A nanobody against a DUF892 family protein from Nocardioides

The surface this nanobody covers is almost entirely helical, with methionine, leucine and isoleucine side chains lying among polar and charged ones. It belongs to our target, a DUF892 family protein from Nocardioides. Every structure and binding effect we discuss is computed, and nothing has been measured.

Here is the target: MPEDIDDEFARRLREVTASVAGLDEEEALQLLEIRLKQVQINGQARHRLSLARARGTLALALGNRAEPDMIASLETMVSTIEESGPPEAVSWDSQSVDPDSPAYDPELAANQAELLECHHQNAVAILRLIAQISVSGDEPELVATLERFLDHDLDAISELEAR

And here is the starting nanobody: QVQLQESGGGLVQAGGSLRLSCAASGRIPDIYAMGWYRQAPGKERELVATIFDGYYRNYADSVRGRFTIARDNAKNTVYLQMNSLNPEDTAVYYCNAIDDFFYEGKIDLYWGQGTQVTVSS

Predicted complex (target, then binder):
Amino acid sequence: MPEDIDDEFARRLREVTASVAGLDEEEALQLLEIRLKQVQINGQARHRLSLARARGTLALALGNRAEPDMIASLETMVSTIEESGPPEAVSWDSQSVDPDSPAYDPELAANQAELLECHHQNAVAILRLIAQISVSGDEPELVATLERFLDHDLDAISELEAR
Amino acid sequence: QVQLQESGGGLVQAGGSLRLSCAASGRIPDIYAMGWYRQAPGKERELVATIFDGYYRNYADSVRGRFTIARDNAKNTVYLQMNSLNPEDTAVYYCNAIDDFFYEGKIDLYWGQGTQVTVSS
């Protein structure tokens, strides 16, 4: 049977405790603080992925001129995610995603890789749509809207690759 | 490809309840979002509820608090629990699904054939 959220919390706590075994007290406390912050950051990383997927889907729907009901639904999905997420981004450092670091968090590294891939795929899909629409030459407002979506993905890629 | 099969529609008295089901088969787990739309005679199709990314839910204002959408990922099935039904809920209810958008730069949309819900006064 799948574990509930209390079981997931217990699993994460055991992983944190194991990660400090064998360290002196100061090292253990520093790593524990990092690990506890990383639990929060992983939830935020999943939120960013959800938002990137919803925005990508909305951009595709706009570029393909989906029915107004679908556009409105997707706009509401984006707003729902924006309103549900943590109020601020929590940055992580390169040590959390460096497999040679004692602060390494493989779940965070996987989440960052998935988020980066999502933004890359959004950017490719949006560029393809802009190219298709630009051949007809008739939709400057739609192209401008898609360029704004593209700018969000390119900014995110730059941020994630600088880390 | 995704195929959608609705069930659970029927005739119910005002104030009653129904539970609609929509089973998805095919390319699983490629489904990003599932939801329900409805169309009453002579009206445009309208959104009822969606569930996406395994957690987020959205409801039309006319059904909020009365309808609940849920998804069973193991069965790849979405449910719409419809409580406190009134005659204005009478419509054909359609399940839909949105496939993963990023593979070909296209949105893939799948619709069921619909199930009739009739609420008598």

Numbering runs sequentially along each chain, without an antibody scheme. At the outset, the binder's CDR1 rests against target R53, its CDR2 lies over target M77, T80 and I81, and its CDR3 reaches target L60, M70 and Q121. We compare each variant with the incumbent, the best design so far.

We begin with Y56L in CDR2, a plain predicted loss. The tyrosine lies against target S50, T80, I81 and S84, whereas the leucine variant cannot be placed reliably on the target. Losing the broad ring may matter, but we have no trustworthy contacts to check. The starting design stays.

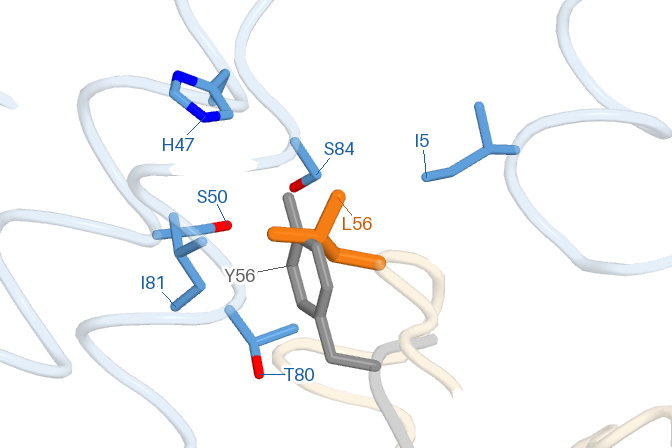
Y56L near target S50, T80, I81 and S84, with the old side chain in gray, the new one in orange and target residues in blue. Dashes in these pictures mark polar contacts in a single prediction; a bond that most other predictions lack is treated as absent in the text.

F52N, also in CDR2, brings a large predicted gain. Phenylalanine touches target M77 and I81, while asparagine keeps only M77. Around it, binder Y32 gains target A54 and L74, and binder D53 trades a hydrogen bond to target S50 for a salt bridge with target R53. Binder R45 loses its salt bridge to target E67, and binder Y56 leaves target S84. Perhaps the smaller, polar side chain lets the neighboring loops settle better. This variant becomes the incumbent.

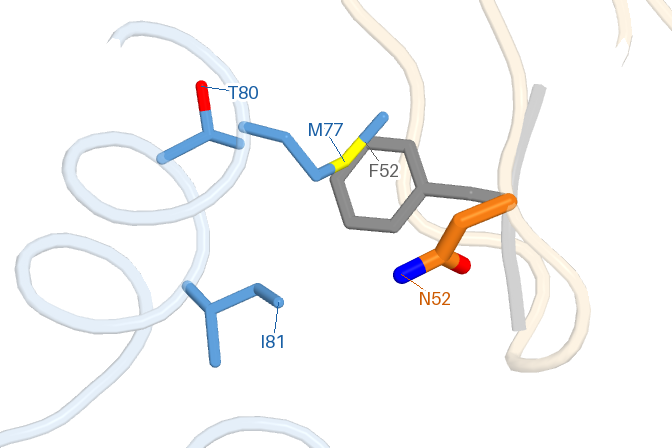
F52N beside target M77, T80 and I81.

In CDR1, Y32W scores far below the incumbent. The tyrosine nestles among target R53, A54, T57 and L74, and with tryptophan no dependable binding arrangement emerges. The larger ring may not fit that space, so Y32 stays.

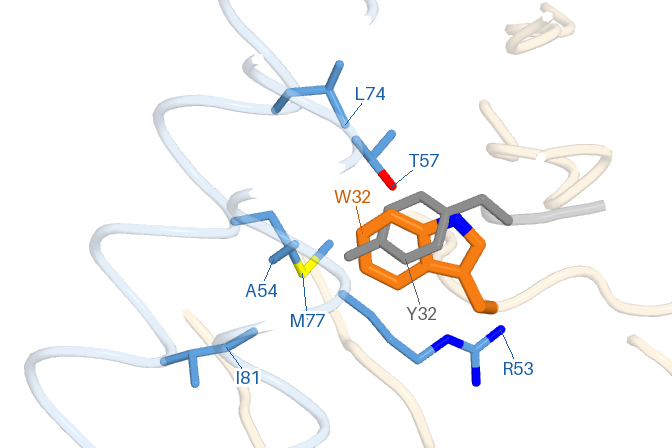
Y32W with target R53, A54, T57 and L74.

Y56L returns, now alongside N52, and is predicted to bind much more weakly. Tyrosine here contacts target S50 and I81, and leucine contacts T80 and I81. Binder A33 and T50 pick up target M77, while binder N52 loses it. Leucine may disturb how CDR2 sits over the methionine, though these contacts hardly explain so large a loss. We keep the incumbent.

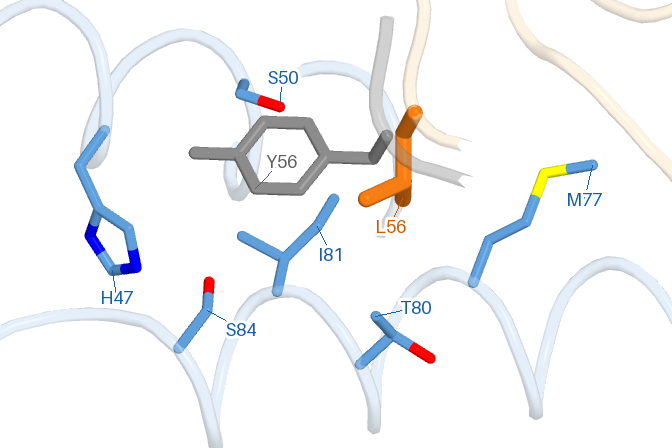
Y56L among target S50, M77, T80 and I81.

Y56V is computed to be plainly favorable. Valine gives up the tyrosine's contact with target S50, keeps I81, and adds M77 and T80. Since leucine is also aliphatic and loses, hydrophobicity alone cannot be the reason. Valine is shorter and branches next to the backbone, a shape that plausibly fits closer to this helix. V56 joins N52 in the incumbent.

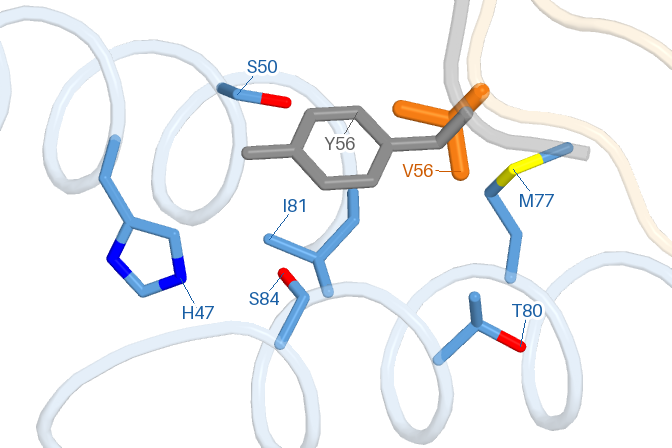
Y56V among target S50, M77, T80 and I81.

Back in CDR1, A33F is expected to reduce affinity. Alanine has no steady contact with the target. Phenylalanine reaches target S73 and M77, and binder Y37 gains a hydrogen bond to S73. The added contacts do not explain the loss, although a ring could crowd a region that already fits. We retain the alanine.

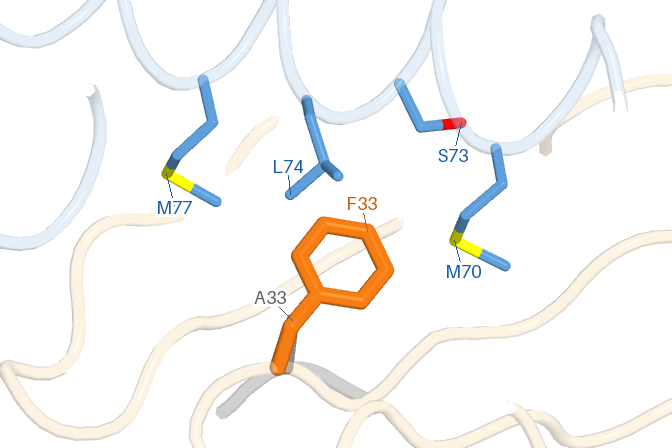
A33F facing target M70, S73, L74 and M77.

D108E in CDR3 scores about level with the incumbent. Either side chain only grazes target M70. Lengthening an acid at the edge of the interface seems to offer nothing, and D108 remains.

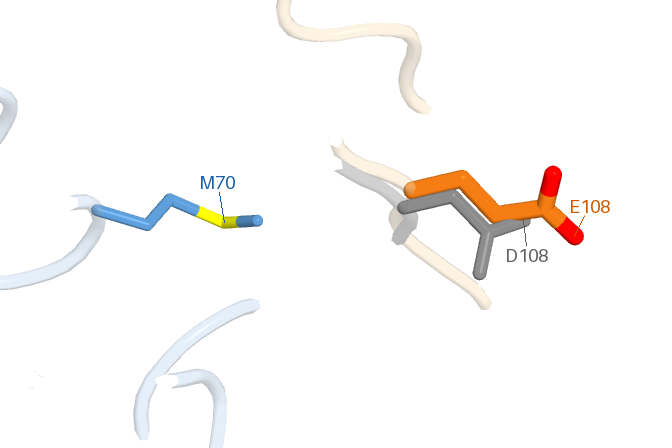
D108E next to target M70.

With Y32H we see a large predicted loss. Where tyrosine meets target R53, A54, T57 and L74, histidine leaves the complex without a credible model. Its ring is smaller and more polar, so, taken with tryptophan, it suggests that this site is particular about size and character. The tyrosine is kept.

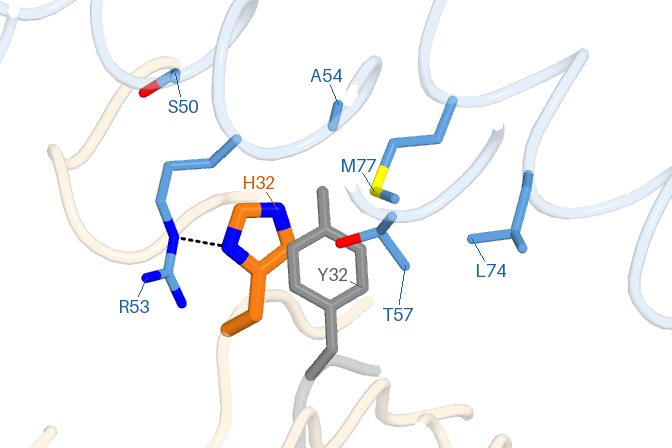
Y32H with target R53, A54, T57 and L74.

The replacement I107Y in CDR3 is computed to be strongly unfavorable. Isoleucine sits against target L60, A61, N64 and M70, but tyrosine holds only N64 and reaches toward A66. Binder Y32 shifts from target L74 to M77, and hydrogen bonds disappear between binder D100 and target T57 and between binder Y103 and target R128. The ring appears too bulky for this largely hydrophobic niche, unsettling the rest of the loop. The incumbent stands.

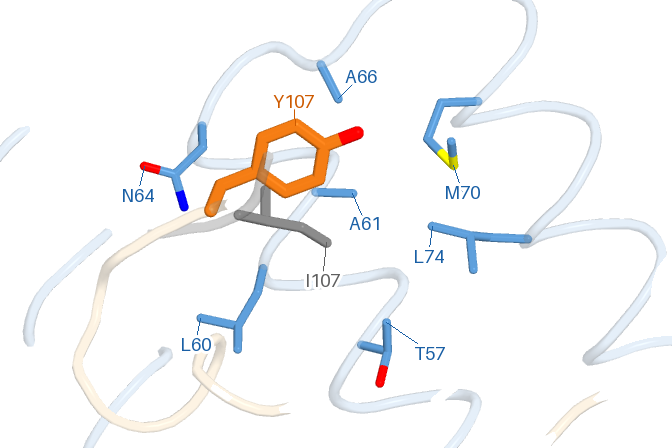
I107Y near target L60, A61, N64, A66 and M70.

N52I scores far below the incumbent. Asparagine rests against target M77, and although isoleucine might seem a natural partner for methionine, the variant finds no convincing position on the target. Together with the phenylalanine result, this suggests that a hydrophobic side chain is a poor match here. N52 stays.

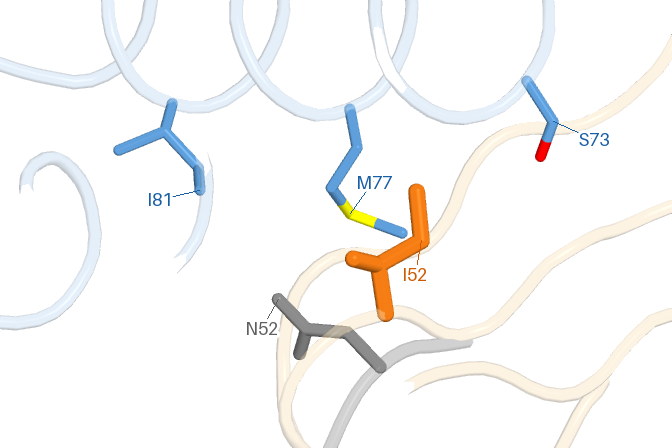
N52I, laid onto the earlier design's pose, with target S73, M77 and I81.

For K106R in CDR3, predicted binding is essentially unchanged. Lysine and arginine both just brush target L60 and N64. Binder Y37 gains a hydrogen bond to the backbone of target D69, without evident benefit. The position seems indifferent to which base it carries, and we keep lysine.

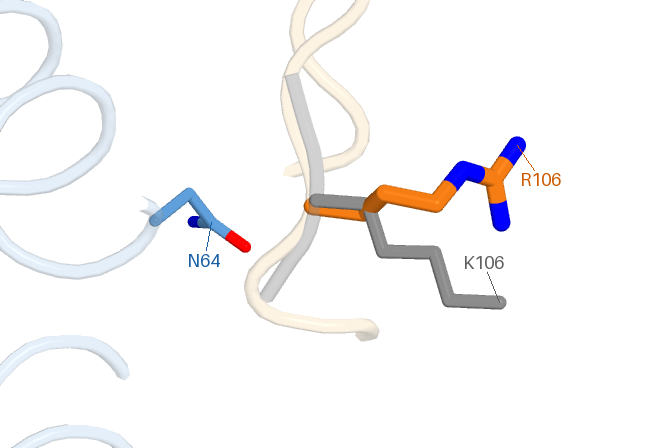
K106R beside target N64.

Y32W, now in the presence of V56, is expected to reduce affinity sharply. Tryptophan keeps target R53 and A54 but exchanges T57 and L74 for M77, and the nanobody shifts. Binder framework residues Y37 and L47 gain target S73 and T80, respectively, while binder N52 loses target M77 and binder V56 loses both M77 and I81. The larger ring seems to be accommodated at the expense of CDR2, and it is not carried forward.

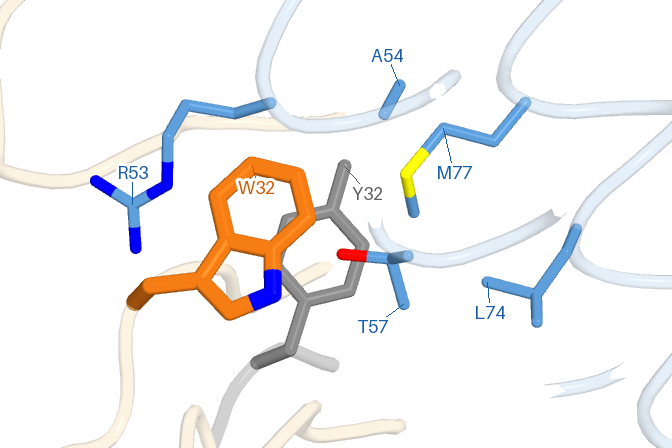
Y32W among target R53, A54, T57, L74 and M77.

G105A in CDR3 gives a plain predicted gain. The glycine's backbone hydrogen bond to target N64 survives, and the new methyl group reaches target A125 and L129. Binder F102 lets go of A125, while binder D100 adds packing against target T57. Alanine probably fills a small hydrophobic gap, and it may also stiffen the loop. The incumbent now carries N52, V56 and A105.

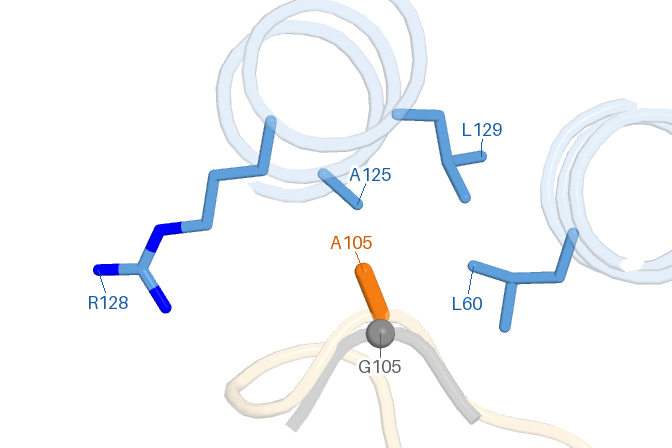
G105A with target L60, A125, R128 and L129.

N52Y is predicted to bind more weakly. Beyond the asparagine's contact with target M77, tyrosine lies against target S73 and L74 and hydrogen bonds to S73, including its backbone. However, binder Y32 trades target A54 and L74 for M77, and binder D53 loses its salt bridge with target R53. The contacts lost are ones that arrived with F52N, which supports the inference that a ring here displaces its neighbors. We keep asparagine.

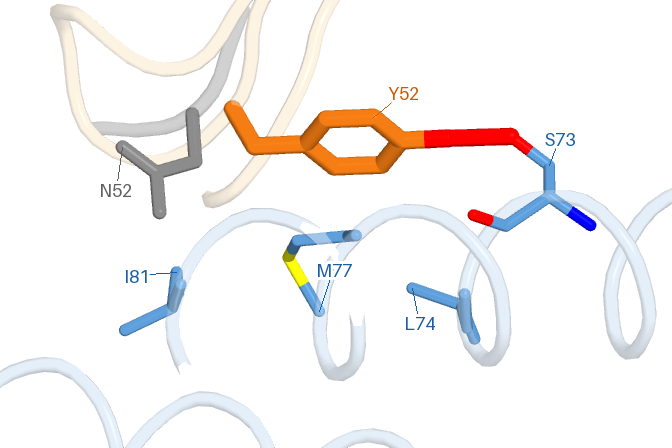
N52Y with target S73, L74, M77 and I81.

L109I in CDR3 makes no appreciable difference to predicted affinity. Leucine touches target E67 and M70, and isoleucine only M70. Binder Y37 and N96 gain M70 as binder I107 loses it, and Y37 adds a hydrogen bond to target S73. The methionine seems about equally well covered either way, so leucine stays.

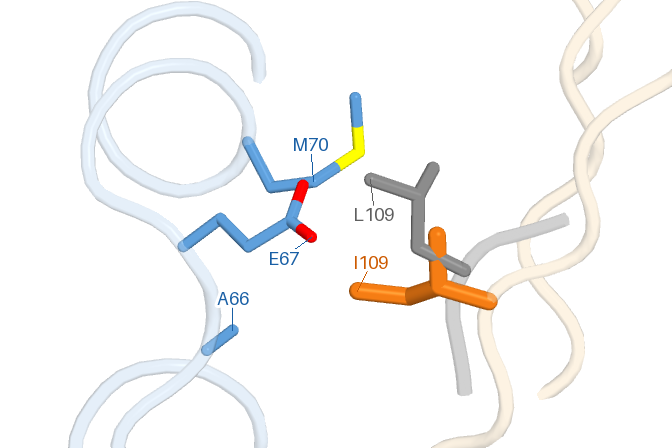
L109I near target A66, E67 and M70.

The best design overall combines F52N, Y56V and G105A. It scores far above the starting nanobody, and its interface is modelled with confidence.

Its sequence is: QVQLQESGGGLVQAGGSLRLSCAASGRIPDIYAMGWYRQAPGKERELVATINDGYVRNYADSVRGRFTIARDNAKNTVYLQMNSLNPEDTAVYYCNAIDDFFYEAKIDLYWGQGTQVTVSS

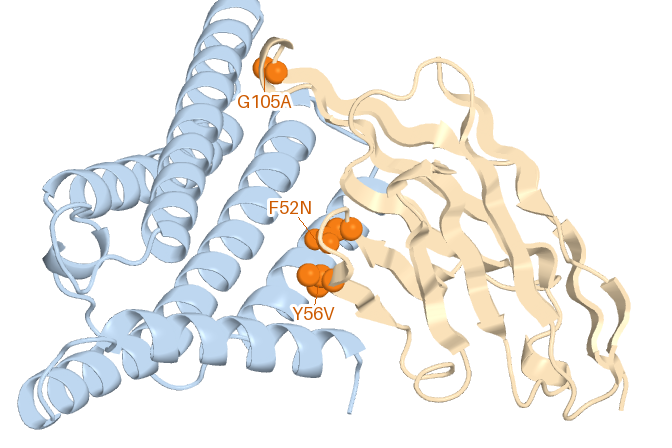
The final complex, with the target in pale blue, the binder in pale orange and the side chains that differ from the start as orange spheres.

So what does this target want from a binder? The predictions favor tyrosine at binder position 32, against target R53, A54, T57 and L74, with binder D53 and D100 supplying negative charge to that arginine. Over target M77, they favor a small polar asparagine at binder 52 and a compact valine at 56, which also meets target I81. In CDR3, they favor alanine at 105, against target A125 and L129, and isoleucine at 107, against target L60, A61 and M70. Binder I98 and F102 add hydrophobic contact, and Y37 and R45 engage target D69, though these positions are untested.

Conservative replacements at binder 106, 108 and 109 look neutral. The predictions argue against aromatic rings at 33, 52 and 107, isoleucine at 52, leucine at 56, and tryptophan or histidine at 32. On this surface, they favor side chains that fit while preserving their neighbors' contacts, even where a bigger residue would touch more of the target.